# Editing an antibody Fv against S100-A10

The target is protein S100-A10 from Colubroidea: MPSQLEHAMETVMFTFHKFAGDKNYLTKEDLRVLMEKEVPGYMENQKDPMAIDRIMKNLEECRDGKISFEGYLSLFAGLTNGCNEYYIKKMKPTGKKF

The starting Fv pairs a heavy chain (HC) with a light chain (LC): VH: DVQLQESGPGLVKPSQSLSLTCSVTGYPNKDFFKDNWIRQFPGNKLEWMGYINFLGKTRYNPSLKNRVSITRDTSKNQFFLKLNSVTAEDTARYYCTRNDVSGVYWGQGTLVTVSA VL: DIVMTQSQKFMSTSVGDRVSITCKASQNVNDYLAWYQQKPGQSPKLLIYSASKRETGVPDRFTGSGSGTDFTLTINNMKSEDLADYFCQQDRSFPFTFGAGTKLELK

In silico complex, binder last:
């Protein structure tokens, strides 16, 4: 049986392919839809309507508006950095769990 | 708001190394960012020197011929510039900048003079 | 390296004028073009990114246009606080490069 971590990794992978389709990359519009549908909590905290543009400019694997699977992993790393910063600042001192 | 402040010696002798620190305050976004060093020469010409990104990956301007390194201390929200073997041509105002999800931020810049 | 050329080093203008500053890239940079404003004694300030998008807090009298290799920053109804140096910068290809700047001066 896959572990919880292995299931999470599979979910990350399947989510990429759900929005990338057979072309195996995400466009800017694909990313916008992915973020709104799959990470609405993160998107709710982003008040700048240009947040997607700024995210893409910070991904090195994003070439001319195309995000490969490796670029998507960098996206996931950035999103997880945000979650981790919240945990360290707000949750870890209280002992609460996610 | 995010604020950046450069610090380091204003005078460096030729052939020595220039070392600068950028301190980032004001609750910067840590999800996605690039932290850059950009310098401005007498006569106003701007040169991008390099960056370190949120993954710790670095990119450098090839014009600096491997004299440059950019590092960081994430625990202190600081990043650093080291430029080796300086000459008078490295005299400039050095800026640190951050591009993140919330915006583009520049420090005030610090003047570095290379002189005997 | 992609060379960014601002052919006008100085421009004389008057309050109320429409001013256009040009920037030409030696290679296609798509819309990966930014415009910066720098006033004396200050650091550069981002005005326009992605060729035409205004940064937060930038007045709508600043507009960016163009794509590929030819870009224009237009200031409508020029104000005295707009007297500054203006730089274009491409960020499509490493190394990121800046134009030499255009200084706006009063007539």

All structures and binding effects here come from computation, not experiment. Numbering runs sequentially along each chain, without an antibody scheme. Residues without an HC or LC label belong to the target.

The Fv sits across a largely helical surface. HC F32 rests on a hydrophobic patch formed by I55, L59, L75, G78 and L79, with HC F54 alongside. Charged pairs lie nearby: HC K57 and HC R59 meet E60, while LC K53, LC E55, LC D91 and LC R92 meet D53, R54, K57 and D64, respectively. Each candidate is compared with the template, the best design up to that point.

## Candidate 1

The edits are HC N99->S/D100->R/S102->N, in CDR-H3, where the original residues only graze R54 and N58. Owing to this combination, the modelled complex weakens sharply, and the template stays.

No reliable pose emerges. Arginine near R54 could be repelled, or the loop could change shape, but the edits cannot be judged separately.

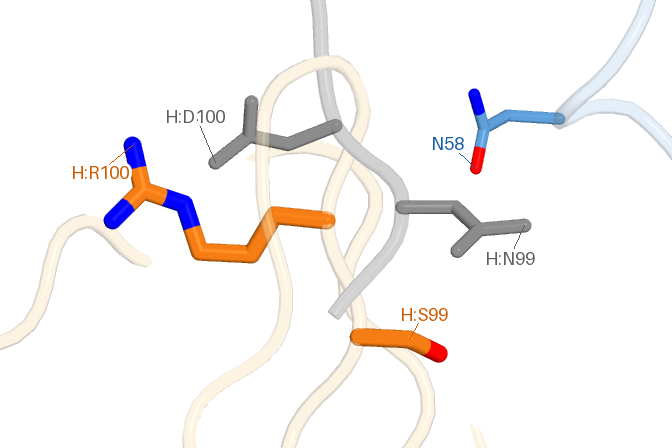
HC D100->R/N99->S near N58, with old side chains gray, new ones orange and target residues blue. These views use one predicted model apiece and draw its polar contacts as dashes; the text counts only contacts that most of the models share.

## Candidate 2

HC F32->L changes the CDR-H1 residue lying on I55, L59, L75, G78 and L79. Once it is made, the predicted interaction is about as strong as in the template, which is retained.

Leucine keeps I55 and L75, and HC D31 picks up L79, although HC K57 loses its salt bridge to E60. A smaller hydrophobic side chain apparently covers enough of the patch.

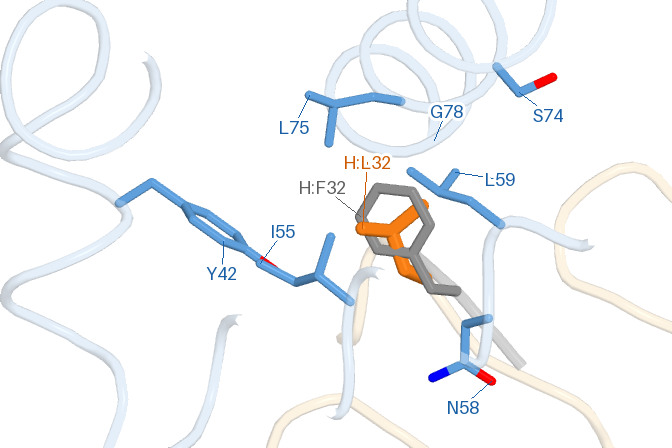
HC F32->L among Y42, I55, L59, L75 and G78.

## Candidate 3

HC F32->Y adds a hydroxyl to the ring on that same patch. The variant is thought to leave the Fv less able to bind, and is dropped.

Its placement is uncertain. The hydroxyl may be hard to bury among nonpolar side chains without a hydrogen-bond partner.

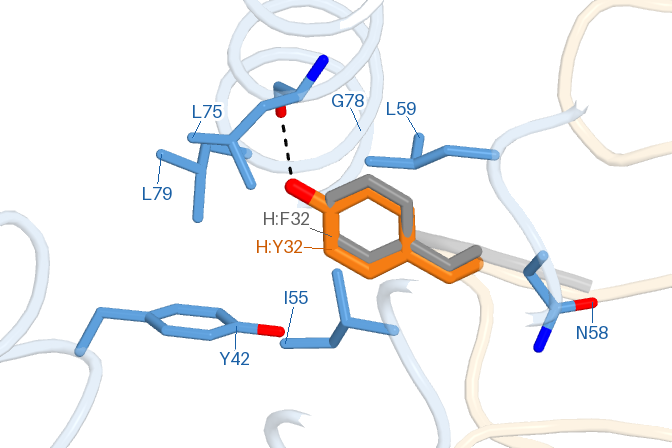
HC F32->Y beside I55, L59, L75 and L79.

## Candidate 4

LC Y49->R replaces a framework tyrosine resting against M50. With this edit, the computed complex holds much as before, so the template is unchanged.

Arginine still contacts M50 and forms a salt bridge with D48, but also approaches the positive R54. Attraction and repulsion may cancel.

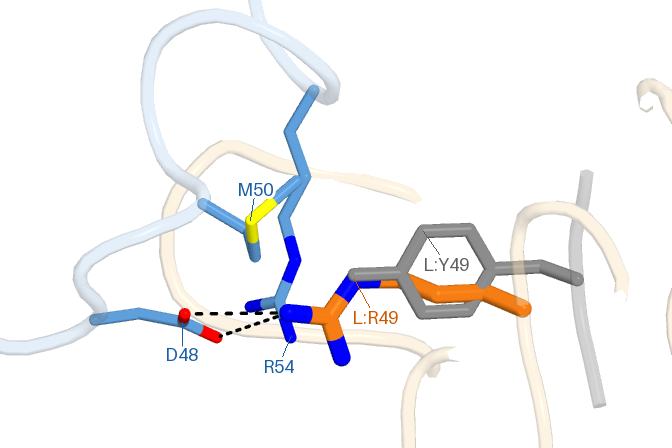
LC Y49->R with D48, M50 and R54.

## Candidate 5

The edits are HC K34->H/N99->L/V101->L. HC K34 lies against N58 and hydrogen-bonds to it and to the K57 backbone, HC N99 skims N58, and HC V101 touches A51. Once these are made, the predicted interaction is badly undermined, and they are discarded.

The Fv finds no dependable position. Crowding against the target helix is plausible, but no single edit can be blamed.

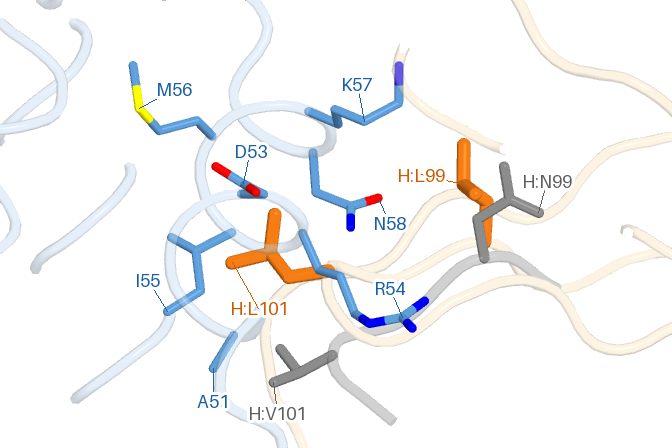
HC V101->L/N99->L, overlaid on the template's pose, near A51, R54, I55 and N58.

## Candidate 6

HC F54->N alters the CDR-H2 ring that covers L59 and G78. This variant is expected to be far less able to bind, and the phenylalanine stays.

There is no trustworthy pose to inspect. Small, polar asparagine probably cannot replace the broad nonpolar face that the ring offers the target.

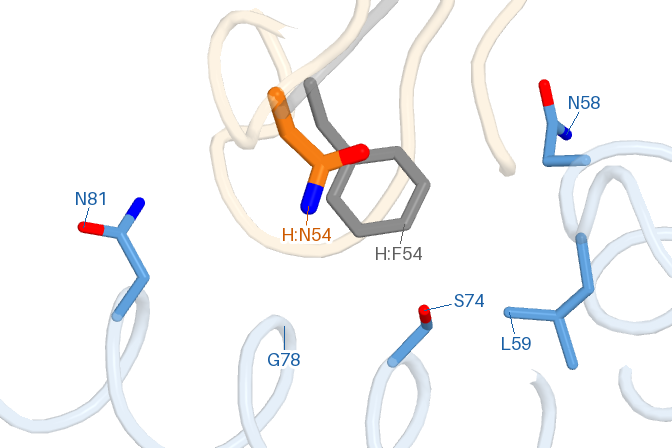
HC F54->N near L59, S74 and G78.

## Candidate 7

HC F32->R puts a positive charge in place of the ring contacting I55, L75 and their neighbours. Owing to this edit, the predicted complex weakens greatly, and the template stands.

No convincing arrangement results. Burying a charge in a hydrophobic patch is likely to be costly, consistent with leucine being tolerated here and tyrosine not.

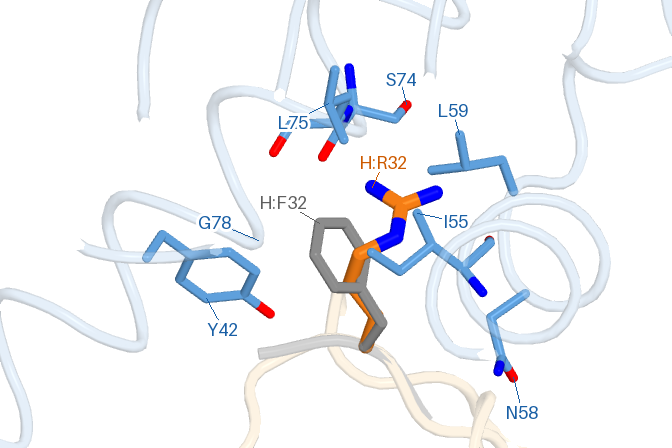
HC F32->R, overlaid on the template's pose, among I55, L59 and L75.

## Candidate 8

HC V101->E changes the CDR-H3 residue touching A51. Once it is made, the modelled interaction is strengthened, and this becomes the template.

Glutamate lies against I55 and hydrogen-bonds to Y42. HC L55 gains S74, while HC D31 gives up its hydrogen bonds to Y42 and G82, and HC K30 leaves E85. The benefit may come from this wider resettling as much as from the carboxylate.

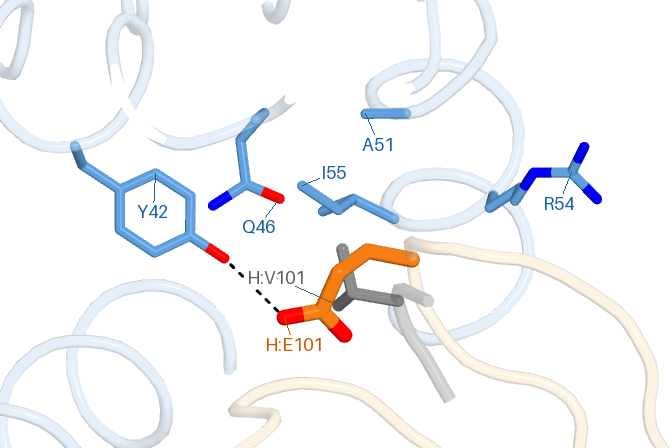
HC V101->E with Y42, A51 and I55.

## Candidate 9

LC Y49->P replaces the tyrosine on M50 with a compact, rigid residue. The variant is thought to bind the target better and is carried forward.

Proline only brushes M50 and K57, so the contacts do not explain the gain. An effect on the backbone leading into CDR-L2 is possible.

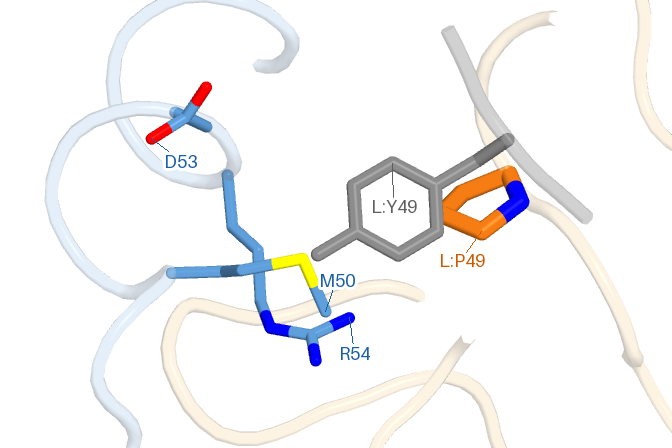
LC Y49->P beside M50, D53 and R54.

## Candidate 10

HC K30->R/D31->E preserves both charges in CDR-H1. In the template, HC K30 has no persistent target contact and HC D31 touches G78. Owing to the pair, the computed complex strengthens, and both edits join the template.

HC E31 reaches Y42, G78 and G82, while HC R30 remains unengaged. HC R59 settles against E60, and LC P49 against M50. Glutamate's extra reach may help, although its effect is not isolated.

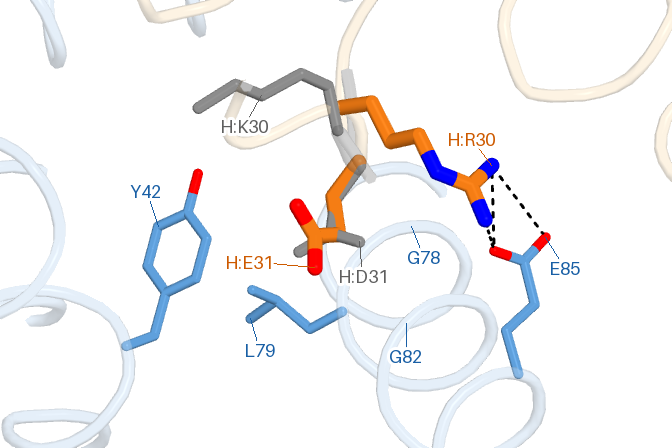
HC D31->E/K30->R near Y42, G78, G82 and E85.

## Candidate 11

The edits are HC F32->W/LC R92->N. The phenylalanine covers the hydrophobic patch and now Y42, while the CDR-L3 arginine pairs with D64. Once both are made, the predicted interaction is severely undermined, and neither is kept.

Tryptophan retains most of the patch and hydrogen-bonds to the L75 backbone, but loses L59. LC N92 scarcely reaches R63, and D64 loses both its salt bridge and its hydrogen bond from LC N30. Either the larger ring or the lost charge could be responsible.

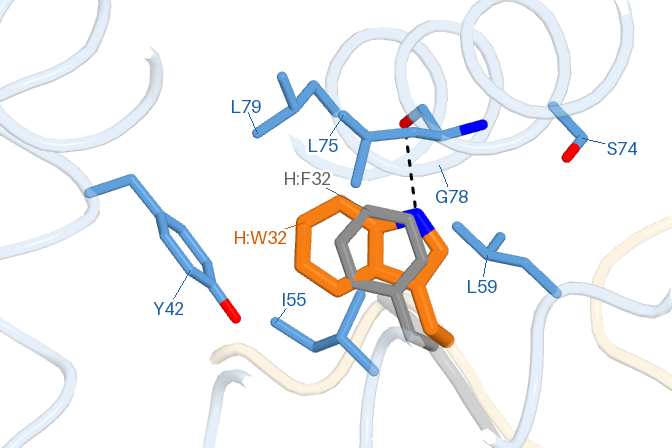
HC F32->W among Y42, I55, L59, L75 and L79.

## Candidate 12

The edits are HC F32->L/K34->V/D35->Q. HC F32 spans the patch, HC K34 contacts N58 and the K57 backbone, and HC D35 makes no lasting target contact. This variant is expected to bind better and becomes the template.

HC L32 sits on I55, L75 and G78, keeping a backbone hydrogen bond to N58. HC V34 lies against N58, and HC Q35 stays unengaged. HC F54 gains S74, HC E101 gains Q46 and LC Y32 gains K57, while HC Y51 and HC K57 lose polar links to E60. Leucine alone made little difference earlier, so the other edits or the combination probably matter, perhaps by removing a lysine close to K57.

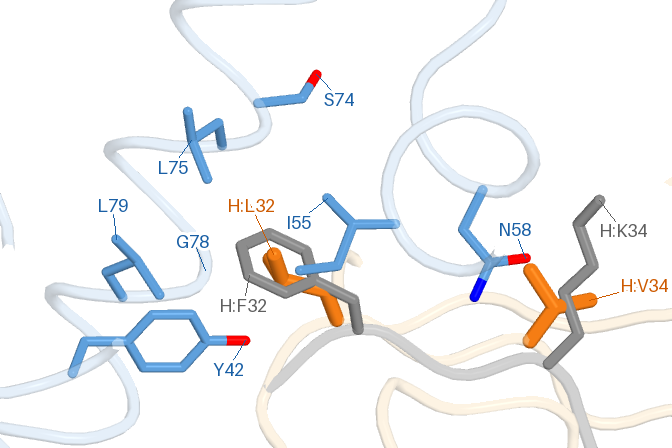
HC F32->L/K34->V with I55, N58, L75 and G78.

## Candidate 13

HC E31->G removes a side chain now lying across G78, L79 and G82. Owing to this edit, the modelled complex weakens, so glutamate stays.

Glycine only grazes G78, and LC Y32 slips off K57. The target's glycines leave an exposed helix face that a longer side chain probably covers better. Added loop flexibility may also cost something.

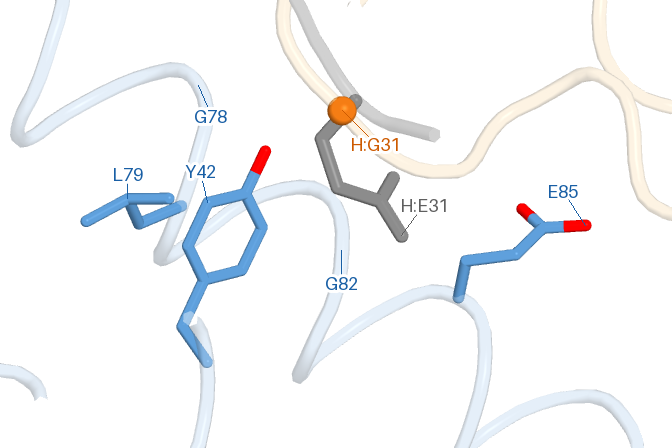
HC E31->G beside G78, L79 and G82.

## Candidate 14

HC E101->A shortens a residue that hydrogen-bonds to Y42 and touches Q46 and I55. Once it is made, the predicted interaction is essentially preserved, and the template is retained.

Alanine keeps I55 and makes a backbone hydrogen bond to R54. HC N29 now bonds to Q46, and HC R30 pairs with E85. These contacts may compensate, suggesting that the bond to Y42 is replaceable.

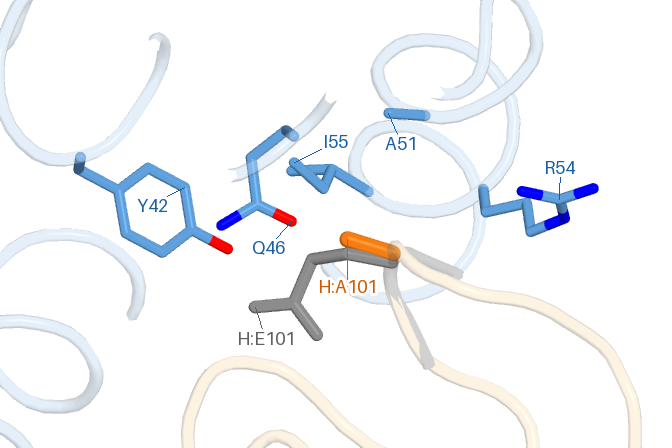
HC E101->A with Y42, Q46, R54 and I55.

## Candidate 15

LC E55->F/D91->S removes acidic side chains from CDR-L2 and CDR-L3. LC E55 pairs with R54, and LC D91 with K57 and R63. The variant is thought to be much less able to bind and is set aside.

No reliable pose remains. Leaving this basic stretch without its partners is a likely cause, though the share of each edit is unknown.

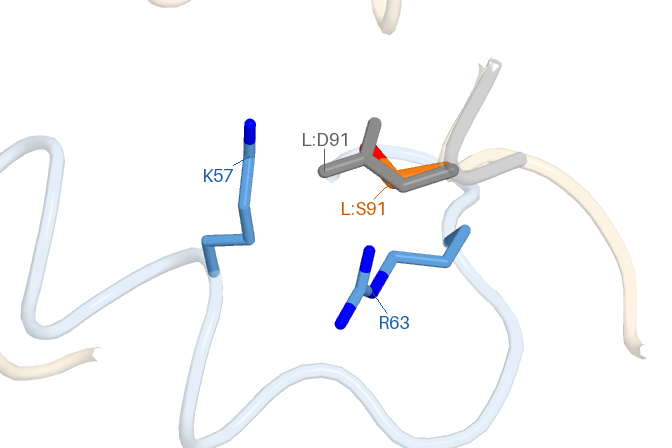
LC D91->S, overlaid on the template's pose, near K57 and R63.

## Candidate 16

HC S102->G trims a CDR-H3 residue in marginal contact with D48 and R54. With this edit, the computed complex stays about as stable, and the template is unchanged.

Glycine touches the same residues just as lightly, so the serine hydroxyl seems to contribute little.

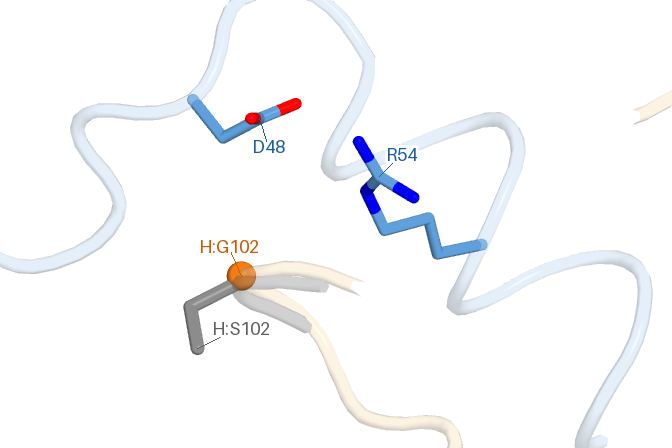
HC S102->G near D48 and R54.

## The resulting design

The best design overall is candidate 12: VH: DVQLQESGPGLVKPSQSLSLTCSVTGYPNRELFVQNWIRQFPGNKLEWMGYINFLGKTRYNPSLKNRVSITRDTSKNQFFLKLNSVTAEDTARYYCTRNDESGVYWGQGTLVTVSA VL: DIVMTQSQKFMSTSVGDRVSITCKASQNVNDYLAWYQQKPGQSPKLLIPSASKRETGVPDRFTGSGSGTDFTLTINNMKSEDLADYFCQQDRSFPFTFGAGTKLELK

It carries HC K30->R/D31->E/F32->L/K34->V/D35->Q/V101->E and LC Y49->P. Its interface is modelled with confidence, and it is predicted to bind far better than the starting Fv.

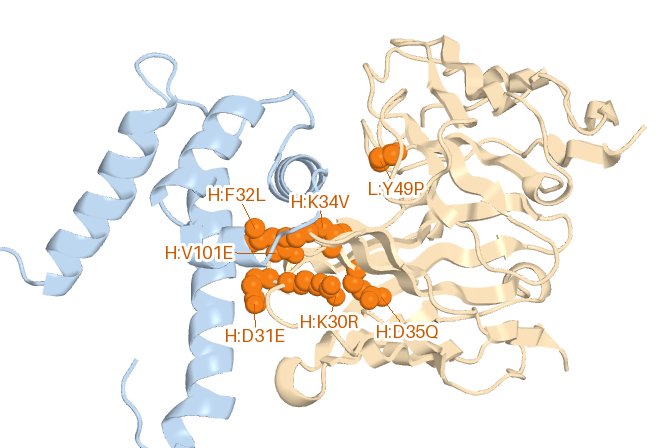
The whole final complex, with the target pale blue, the Fv pale orange and side chains that differ from the start as orange spheres.

## What this target wants

The predictions favor nonpolar cover for the surface around I55, L59, L75 and G78: leucine or phenylalanine at HC 32, and phenylalanine at HC 54. Beside it, HC 31 benefits from a side chain that reaches across G78 to G82, as glutamate does. Valine at HC 34, against N58, works as part of a combination.

They also favor keeping acidic partners for R54, K57 and R63 at LC 55 and LC 91, although these were only tested together. Proline is preferred at LC 49, for unclear reasons. Glutamate improves on valine at HC 101, where alanine later does about as well, and HC 102 accepts serine or glycine.

The changes to avoid, on these predictions, are tyrosine or arginine at HC 32, asparagine at HC 54 and glycine at HC 31. Tryptophan at HC 32, loss of LC R92 and replacement of HC N99 call for caution, since each appears only in combinations that fare poorly.